# An antibody Fv against a nucleoside diphosphate kinase regulator

The target, a nucleoside diphosphate kinase regulator from Burkholderiales: MNHITNSFRVLNELDHVRIDRLLSRKGQAGDTLNELLDDADIVPPRQVPGDVVTMYTRVIVLDLADGAQRTLTLCYPEDADASAGFVSVLSPIGTALLGRRAGEETQWTTPTGAVQRLRIVELLFQPEASGDYTR

The starting Fv: VH: QVQLQQSGAELVRPGTSVKISCKASGYGVGNAFMGWVKQRPGHGLEWIGDIFFLIGKANYNEKFKGKATLTADTSSSTAYMQLSSLTSEDSAVYFCATGGLQFPYWGQGTTLTVSS VL: DIQMTQSSSSFSVSLGDRTTITCKASEDIYIMLAWFQQKPGNAPRLLISGADDRNTGVPSRFSGSGSGKDYTLSITSLQTEDVATYYCQQFIDDVPTFGGGTKLEIK

In silico complex, binder last:
């Protein structure tokens, strides 16, 4: 089990419901994302802080192992596109990003047991901060 | 203040194509979706699809695949919908809308009349 | 796709009355429902999102409620400017669908 190692995640209410519904339809249980959903602080979309990685937030991350920066967009599986930097919320990196804030570090354990770490450097776009509360 | 300005009314013949534009102002479109909605006289509202400006990725209602083609130009903040192989069933008012799937912002509508 | 059903296509009400408009989803939409008002010649106007969250500038006489598959829009103290067609819409997934609309008329 990839354990959440620090502060509570913050999710807007819509993202929480949609992801929970997605996991139920895929029959996934007992997984890190389910535990994240159970533990998260859930807020109305209009009240989500502007520095929180929500669904369809575009973010710059720093890989702490090699210092490389990447621009990623957190998305649902049907929109995933590695060449465009669209990462599924179901992926290990997407799960590690969801609900974290700018300036925070996050991590996950690969299937081989290696720990991967990144820092959330900056949010380039958050739907809620732009008035889009339903993406 | 957000405004969506659509191109004007169109009167066209069956079997042709038409392209409707929707220009956004007061709203950062670079990371936005633009949705399109059809309304026929005496009918309700039908979602046609949407397009993500940044990468030009469109999602379509299955009913409109092959009928509608969505494109976007982020530099001009303008989304486009092309309707092809027009029939009388395509006569409707077409709206662009954005701000999320609950659509807080709407264009004024573009009336399309397909007449023989 | 999720079907949205508004069982009444139209009805007449008196000024100052309370009225309700109902909407039923074909599956649980977890309160991810919006209500729109549309007057002739105009675009739809968002009234309520999240089943009960009134949009900015919408008068307090409009309220929404419901859960699961069953939702209602309530209008109290009906005014002449409330004559319109009202649509429900689900946004639980990325394929939004609308109800058929309910036209509200003054007796």
């Amino acid at each position: 089990m990839n354990h959440i190692t620090n502060s509570f995640r913050v999710l807007n209410e819509l993202d929480h419901v949609r992801i929970d519904r997605l996991l139920s339809r895929k029959g996934q249980a007992g997984d890190t994302l389910n535990e994240l959903l159970d533990d998260a602080d859930i807020v109305p979309p209009r009240q989500v802080p502007g520095d929180v990685v929500t669904m369809y937030t575009r973010v710059i991350v720093l890989d702490l192992a090699d210092g490389a920066q990447r621009t990623l967009t957190l998305c649902y599986p049907e929109d995933a596109d590695a060449s465009a930097g669209f990462v599924s919320v179901l992926s290990p990196i997407g799960t590690a990003l969801l609900g974290r804030r700018a300036g925070e570090e996050t991590q996950w354990t690969t299937p081989t047991g290696a720990v991967q770490r990144l820092r959330i450097v900056e949010l380039l776009f958050q739907p809620e901060a732009s008035g889009d509360y339903t993406r | 203040q957000v405004q969506l300005q659509q191109s004007g009314a169109e009167l066209v013949r069956p079997g042709t194509s038409v392209k409707i534009s929707c220009k956004a102002s007061g709203y950062g479109v670079g990371n936005a979706f633009m949705g399109w909605v059809k309304q026929r006289p005496g009918h309700g509202l039908e979602w046609i699809g949407d397009i993500f400006f940044l990468i030009g990725k469109a999602n379509y209602n299955e009913k409109f695949k092959g009928k509608a083609t969505l494109t976007a130009d982020t530099s001009s903040s303008t989304a486009y919908m092309q309707l092809s192989s027009l029939t009388s069933e395509d006569s409707a008012v077409y709206f662009c809308a954005t701000g999320g799937l609950q659509f807080p912002y709407w264009g004024q509508g573009t009336t399309l009349t397909v007449s023989s | 796709d999720i079907q949205m059903t508004q069982s009444s296509s139209s009805f007449s009400v008196s000024l100052g009355d309370r009225t309700t408009i109902t909407c039923k989803a074909s599956e649980d939409i977890y309160i991810m429902l919006a209500w729109f008002q549309q007057k002739p010649g105009n675009a739809p106007r968002l009234l309520i999102s999240g089943a009960d969250d009134r949009n900015t500038g919408v008068p307090s006489r409009f309220s929404g409620s419901g859960s699961g598959k069953d939702y209602t829009l309530s209008i109290t103290s009906l005014q002449t400017e409330d004559v319109a067609t009202y649509y429900c819409q689900q946004f639980i997934d990325d394929v939004p669908t609308f109800g058929g609309g309910t036209k509200l008329e003054i007796k």

Numbering is sequential along each chain. Binder residues carry a VH or VL prefix, and unprefixed residues belong to the target.

VL faces a helix bearing hydrophobic L14 and V17 and positively charged R18, R21 and R25. VH covers the strand residues Y56, R58, F86 and F125, and reaches T134 and R135 in a loop. Salt bridges include VH D50 to R135 and VH K57 to D79.

All structures are computer models, and binding effects are predicted from them rather than measured. Each design is made from the incumbent, the best so far, beginning with the starting Fv.

1. With VH G100N and VH L101N, the predicted hold on the target is far looser than the incumbent's. In CDR-H3, the original glycine grazes D132 and T134, while the leucine rests against R135 and makes a backbone hydrogen bond to T134. The variant has no reliable bound arrangement, and neither swap can be blamed individually.

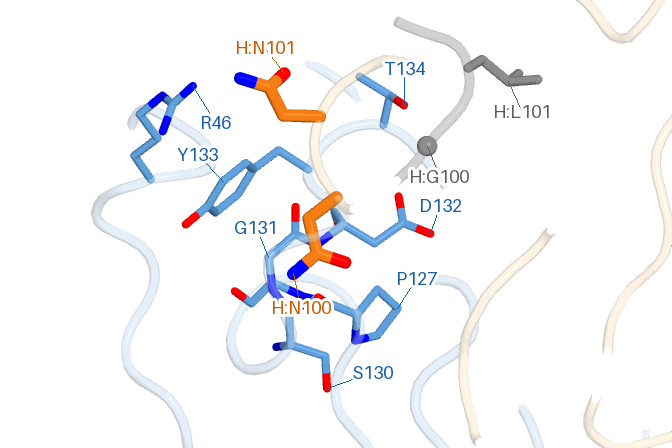
VH G100N and VH L101N are overlaid on the earlier pose near D132 and T134, with old side chains gray, new ones orange and target residues blue. Dashes in these pictures mark polar contacts in a single prediction; the text goes by what most predictions agree on, which may be fewer bonds.

2. What VL P96Y does, in the model, is sharply reduce binding. This CDR-L3 proline has no consistent target contact, and the variant cannot be placed reliably, so contacts do not explain the loss. Proline restricts the backbone and may help shape the loop.

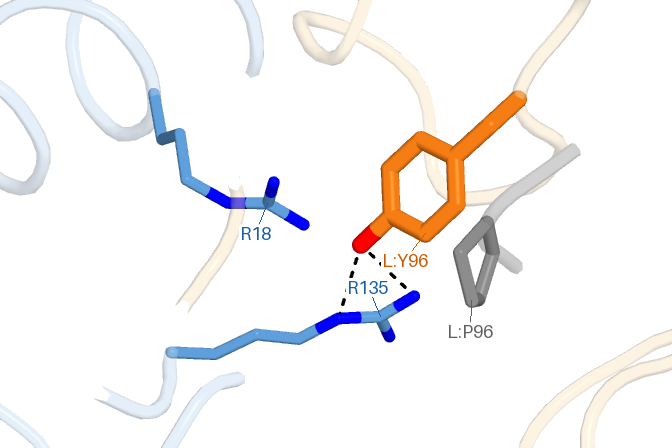
VL P96Y is shown with R18 and R135.

3. VH L101Y is predicted to be roughly neutral for binding. Tyrosine preserves the backbone hydrogen bond to T134 and the packing against R135. It adds a hydrogen bond to R135, which VH F52 now touches too. These additions bring no clear benefit, so leucine stays.

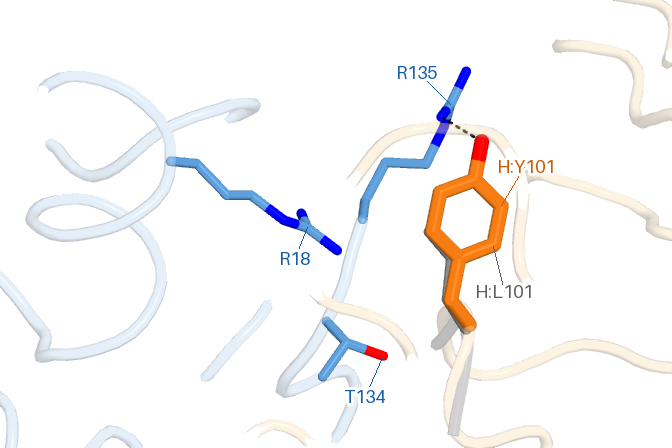
VH L101Y is shown with R18, T134 and R135.

4. Once VH G99T and VL E27W are introduced, the modelled interaction weakens greatly. The glycine skims G131 through T134, and the CDR-L1 glutamate forms salt bridges with R21 and R25. No dependable complex emerges. Crowding by threonine and lost charge pairing are both plausible causes.

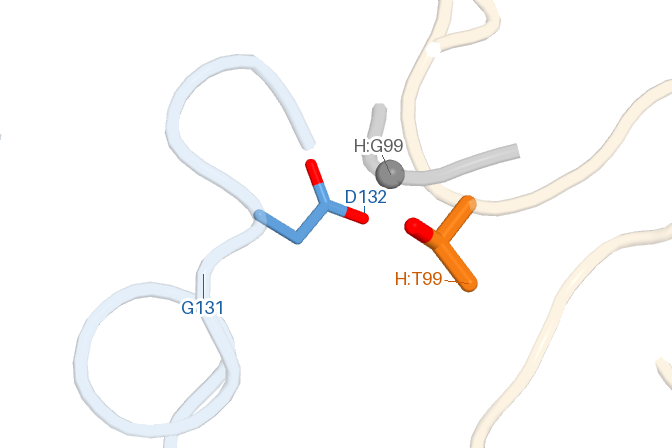
VH G99T is shown with G131 and D132.

5. VH L101I plus VL I92T versus the incumbent: predicted binding is much weaker. The original VL I92, in CDR-L3, lies against V17 and R21 and makes a backbone hydrogen bond to R18. Threonine offers less hydrophobic surface there, while the VH swap reshapes the side chain beside R135. Either could matter, but the new contacts are uncertain.

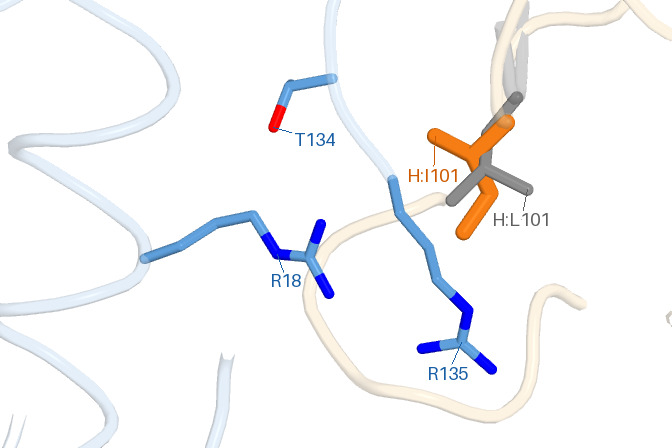
VH L101I is shown with R18, T134 and R135.

6. Judged against the incumbent, the design with VH G99A and VL I92V has a looser predicted hold. The swaps add a methyl group near G131 and D132 and remove one beside V17 and R21. Even these small changes leave the binding geometry unresolved, and the starting Fv remains the incumbent.

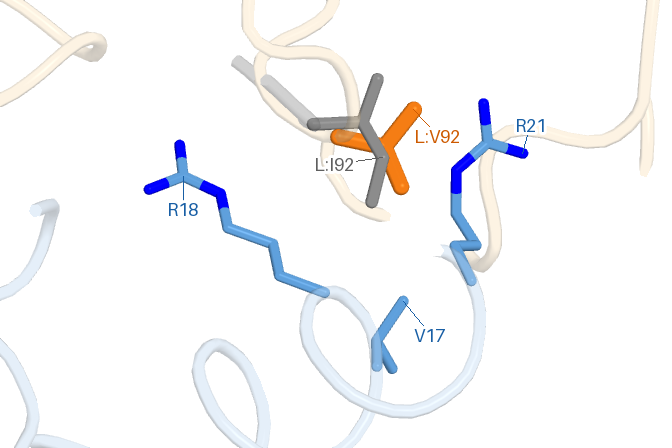
VL I92V is shown with V17, R18 and R21.

7. What VH G100I and VH L101V do together is greatly reduce computed binding. Both new side chains branch next to the backbone, which may keep CDR-H3 from fitting along D132, T134 and R135. That remains an inference, since the model finds no convincing placement.

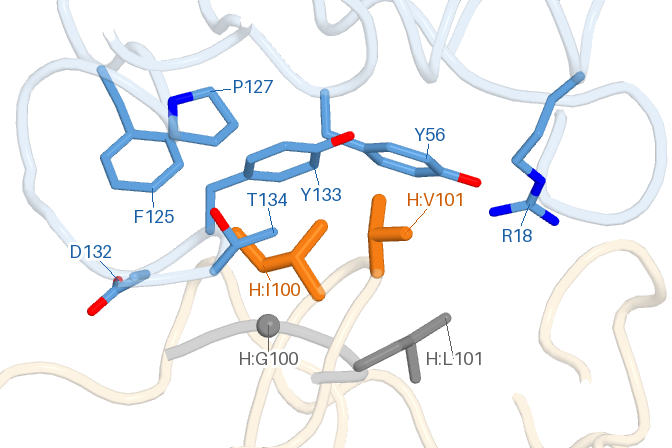
VH G100I and VH L101V are shown with D132, Y133 and T134.

8. VH A32H is expected to be beneficial for binding. The CDR-H1 alanine makes no lasting contact, whereas histidine reaches F125. Its ring probably supplies packing against that aromatic side chain that a methyl group cannot. This design becomes the incumbent.

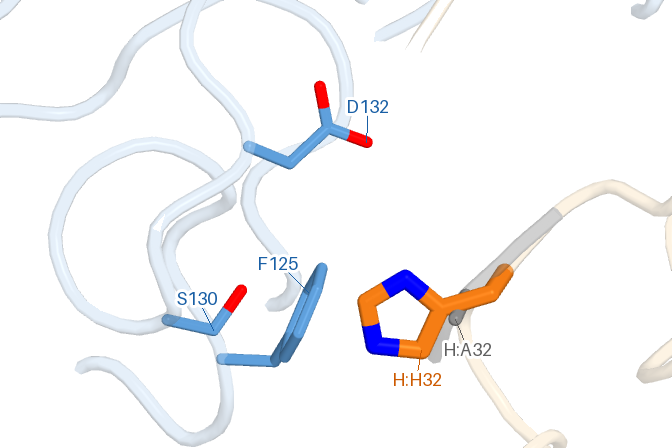
VH A32H is shown with F125, S130 and D132.

9. Once VH F33W is introduced, the predicted interaction strengthens. In the incumbent, phenylalanine packs only against R135, while tryptophan spans Y56 and R135. The broader ring plausibly suits both an aromatic neighbour and arginine's flat, charged end. Elsewhere, VH K57 gains a hydrogen bond to the D79 backbone and VH L101 gains packing against T134, while VL M32 and VL D53 lose packing against E13 and R46, respectively. The swap is kept.

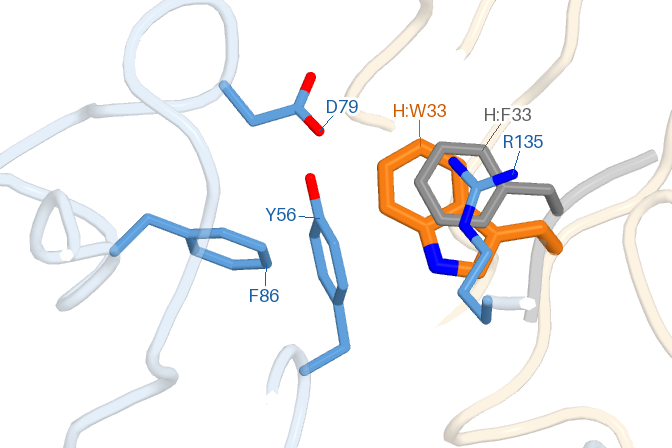
VH F33W is shown with Y56, D79, F86 and R135.

10. VH Q102D plus VL M32F versus the incumbent: predicted binding is stronger. Aspartate keeps glutamine's hydrogen bonding and packing with T134 and adds a backbone hydrogen bond to it. In CDR-L1, methionine touches L14, whereas phenylalanine covers E13, L14 and V17, suggesting a better match to this partly hydrophobic helix face. The VH K57 and VH L101 contacts gained in design 9 disappear. Both swaps carry forward, though their separate contributions are unknown.

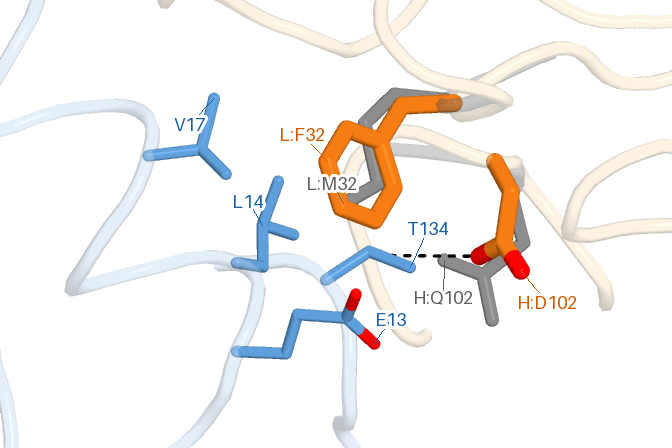
VL M32F and VH Q102D are shown with E13, L14, V17 and T134.

11. Judged against the incumbent, the VL F32N variant's computed hold is far looser. A small polar amide replaces the ring covering E13, L14 and V17, and the Fv no longer docks reliably. This single swap supports the idea that the position needs hydrophobic bulk, and phenylalanine stays.

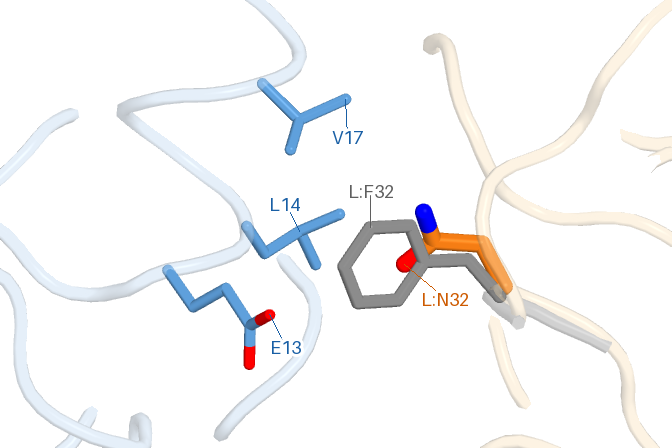
VL F32N is overlaid on the earlier pose with E13, L14 and V17.

12. What VL I92W does is sharply reduce predicted binding. Isoleucine fits against V17 and R21, with a backbone hydrogen bond to R18. Tryptophan may be too large to sit so close to the helix, although there is no trustworthy structure to confirm a clash. The swap is dropped.

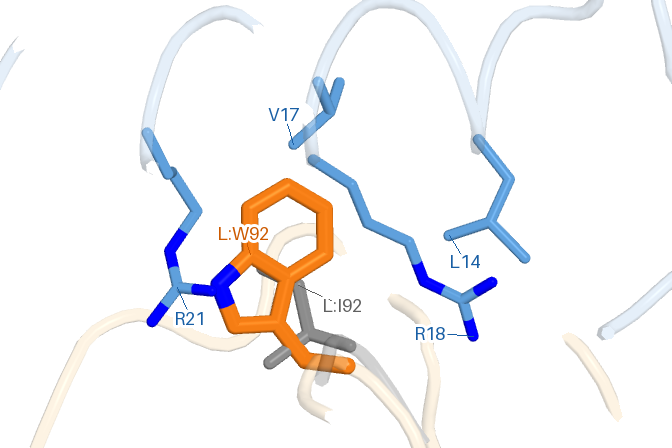
VL I92W is overlaid on the earlier pose with V17, R18 and R21.

13. VH F52L with VL I92V is predicted to benefit binding. In the incumbent, the CDR-H2 phenylalanine no longer makes its starting contact with F86, and leucine restores that hydrophobic packing. Valine keeps the contacts with R18 and R21 but gives up V17, and the salt bridge from VL D53 to R46 is lost. The F86 packing may outweigh these losses, but neither swap is tested alone. Both are kept, including the valine discarded in design 6 alongside a different partner.

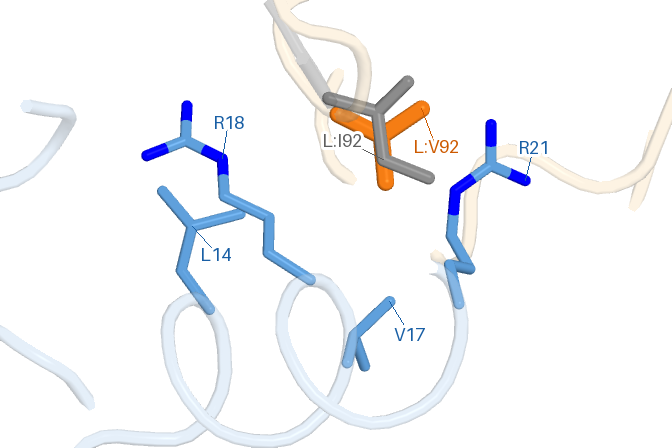
VL I92V is shown with L14, V17, R18 and R21.

14. Once VH G100S is introduced, the modelled interaction weakens greatly. Glycine only brushes D132 and T134, yet even serine leaves the complex poorly defined. The loop may need a backbone shape that favors glycine, or may lack room for a side chain. Either reading fits designs 1 and 7, and glycine stays.

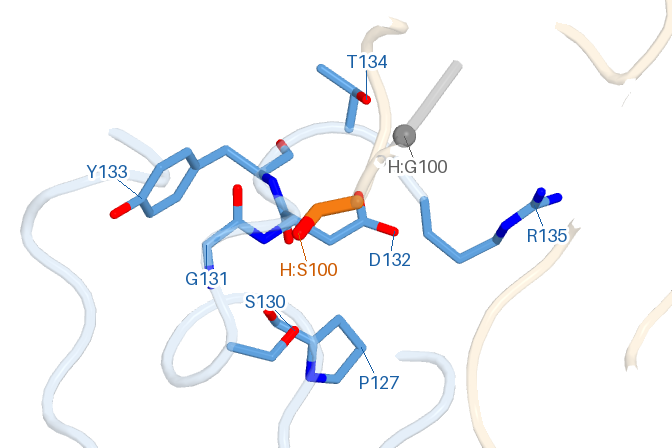
VH G100S is overlaid on the earlier pose with D132, Y133 and T134.

15. VL Y30M plus VL F91T versus the incumbent: predicted binding is weaker. Methionine touches V17 as tyrosine does. Threonine retains the backbone hydrogen bond to R18 and the packing against T134, but loses phenylalanine's contact with L14. That loss is a plausible, unisolated cause, and the returning salt bridge from VL D53 to R46 does not rescue the design.

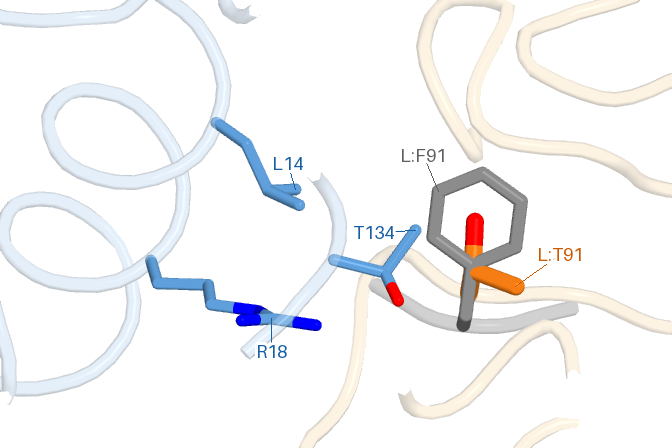
VL F91T is shown with L14, R18 and T134.

16. Judged against the incumbent, the VL V92L variant's predicted hold is neither clearly firmer nor looser. Leucine makes the same contacts with R18 and R21, while VH I55 loses its packing against A84. The position seems to accept modest aliphatic side chains, and valine stays.

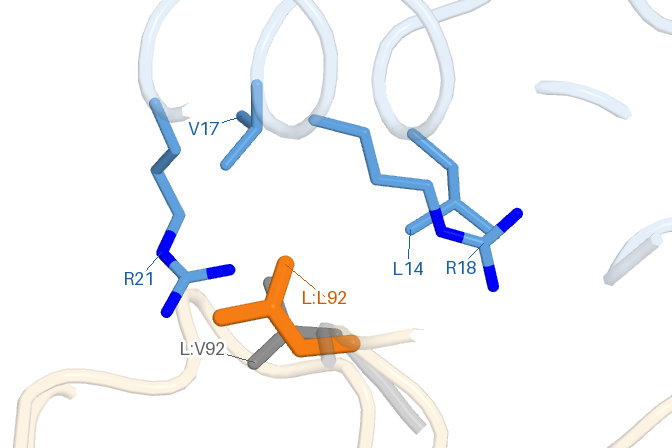
VL V92L is shown with V17, R18 and R21.

Design 13 is the best overall, with a confidently modelled interface and far better predicted binding than the starting Fv. It carries VH A32H, VH F33W, VH F52L, VH Q102D, VL M32F and VL I92V.

Its sequence: VH: QVQLQQSGAELVRPGTSVKISCKASGYGVGNHWMGWVKQRPGHGLEWIGDILFLIGKANYNEKFKGKATLTADTSSSTAYMQLSSLTSEDSAVYFCATGGLDFPYWGQGTTLTVSS VL: DIQMTQSSSSFSVSLGDRTTITCKASEDIYIFLAWFQQKPGNAPRLLISGADDRNTGVPSRFSGSGSGKDYTLSITSLQTEDVATYYCQQFVDDVPTFGGGTKLEIK

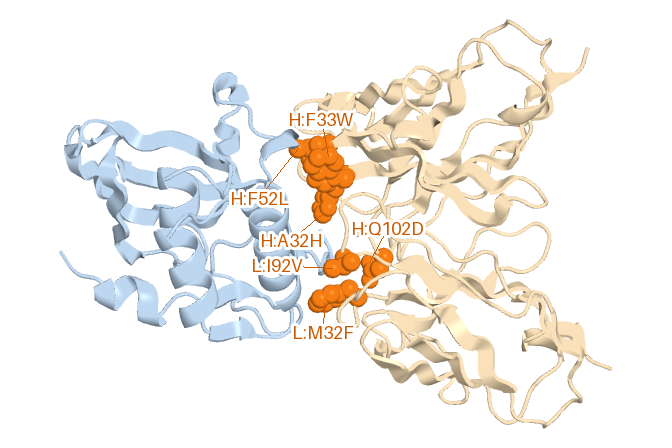
The final complex shows the target in pale blue and the binder in pale orange, with side chains that differ from the start as orange spheres.

On VH, the predictions favor rings in CDR-H1: VH H32 against F125, and VH W33 across Y56 and R135. Aliphatic VH L52, VH L54 and VH I55 gather around F86. VH L101, where tyrosine is also tolerated, lies against R135, while the short, polar VH D102 hydrogen bonds to T134.

On VL, they favor aromatic cover for L14 and V17 from VL Y30, VL F32 and VL F91, with a modest aliphatic residue such as VL V92 beside R21. The best model also pairs VL E27 and VL D93 with R21, VH D50 with R135 and VH K57 with D79, although no design isolates these salt bridges.

The predictions argue against replacing VH G100, putting tyrosine in place of VL P96, making VL F32 small and polar, or putting tryptophan at VL position 92. Keeping VH G99 also looks prudent, on evidence from paired swaps only. Residues that scarcely contact this target can still matter greatly for predicted binding.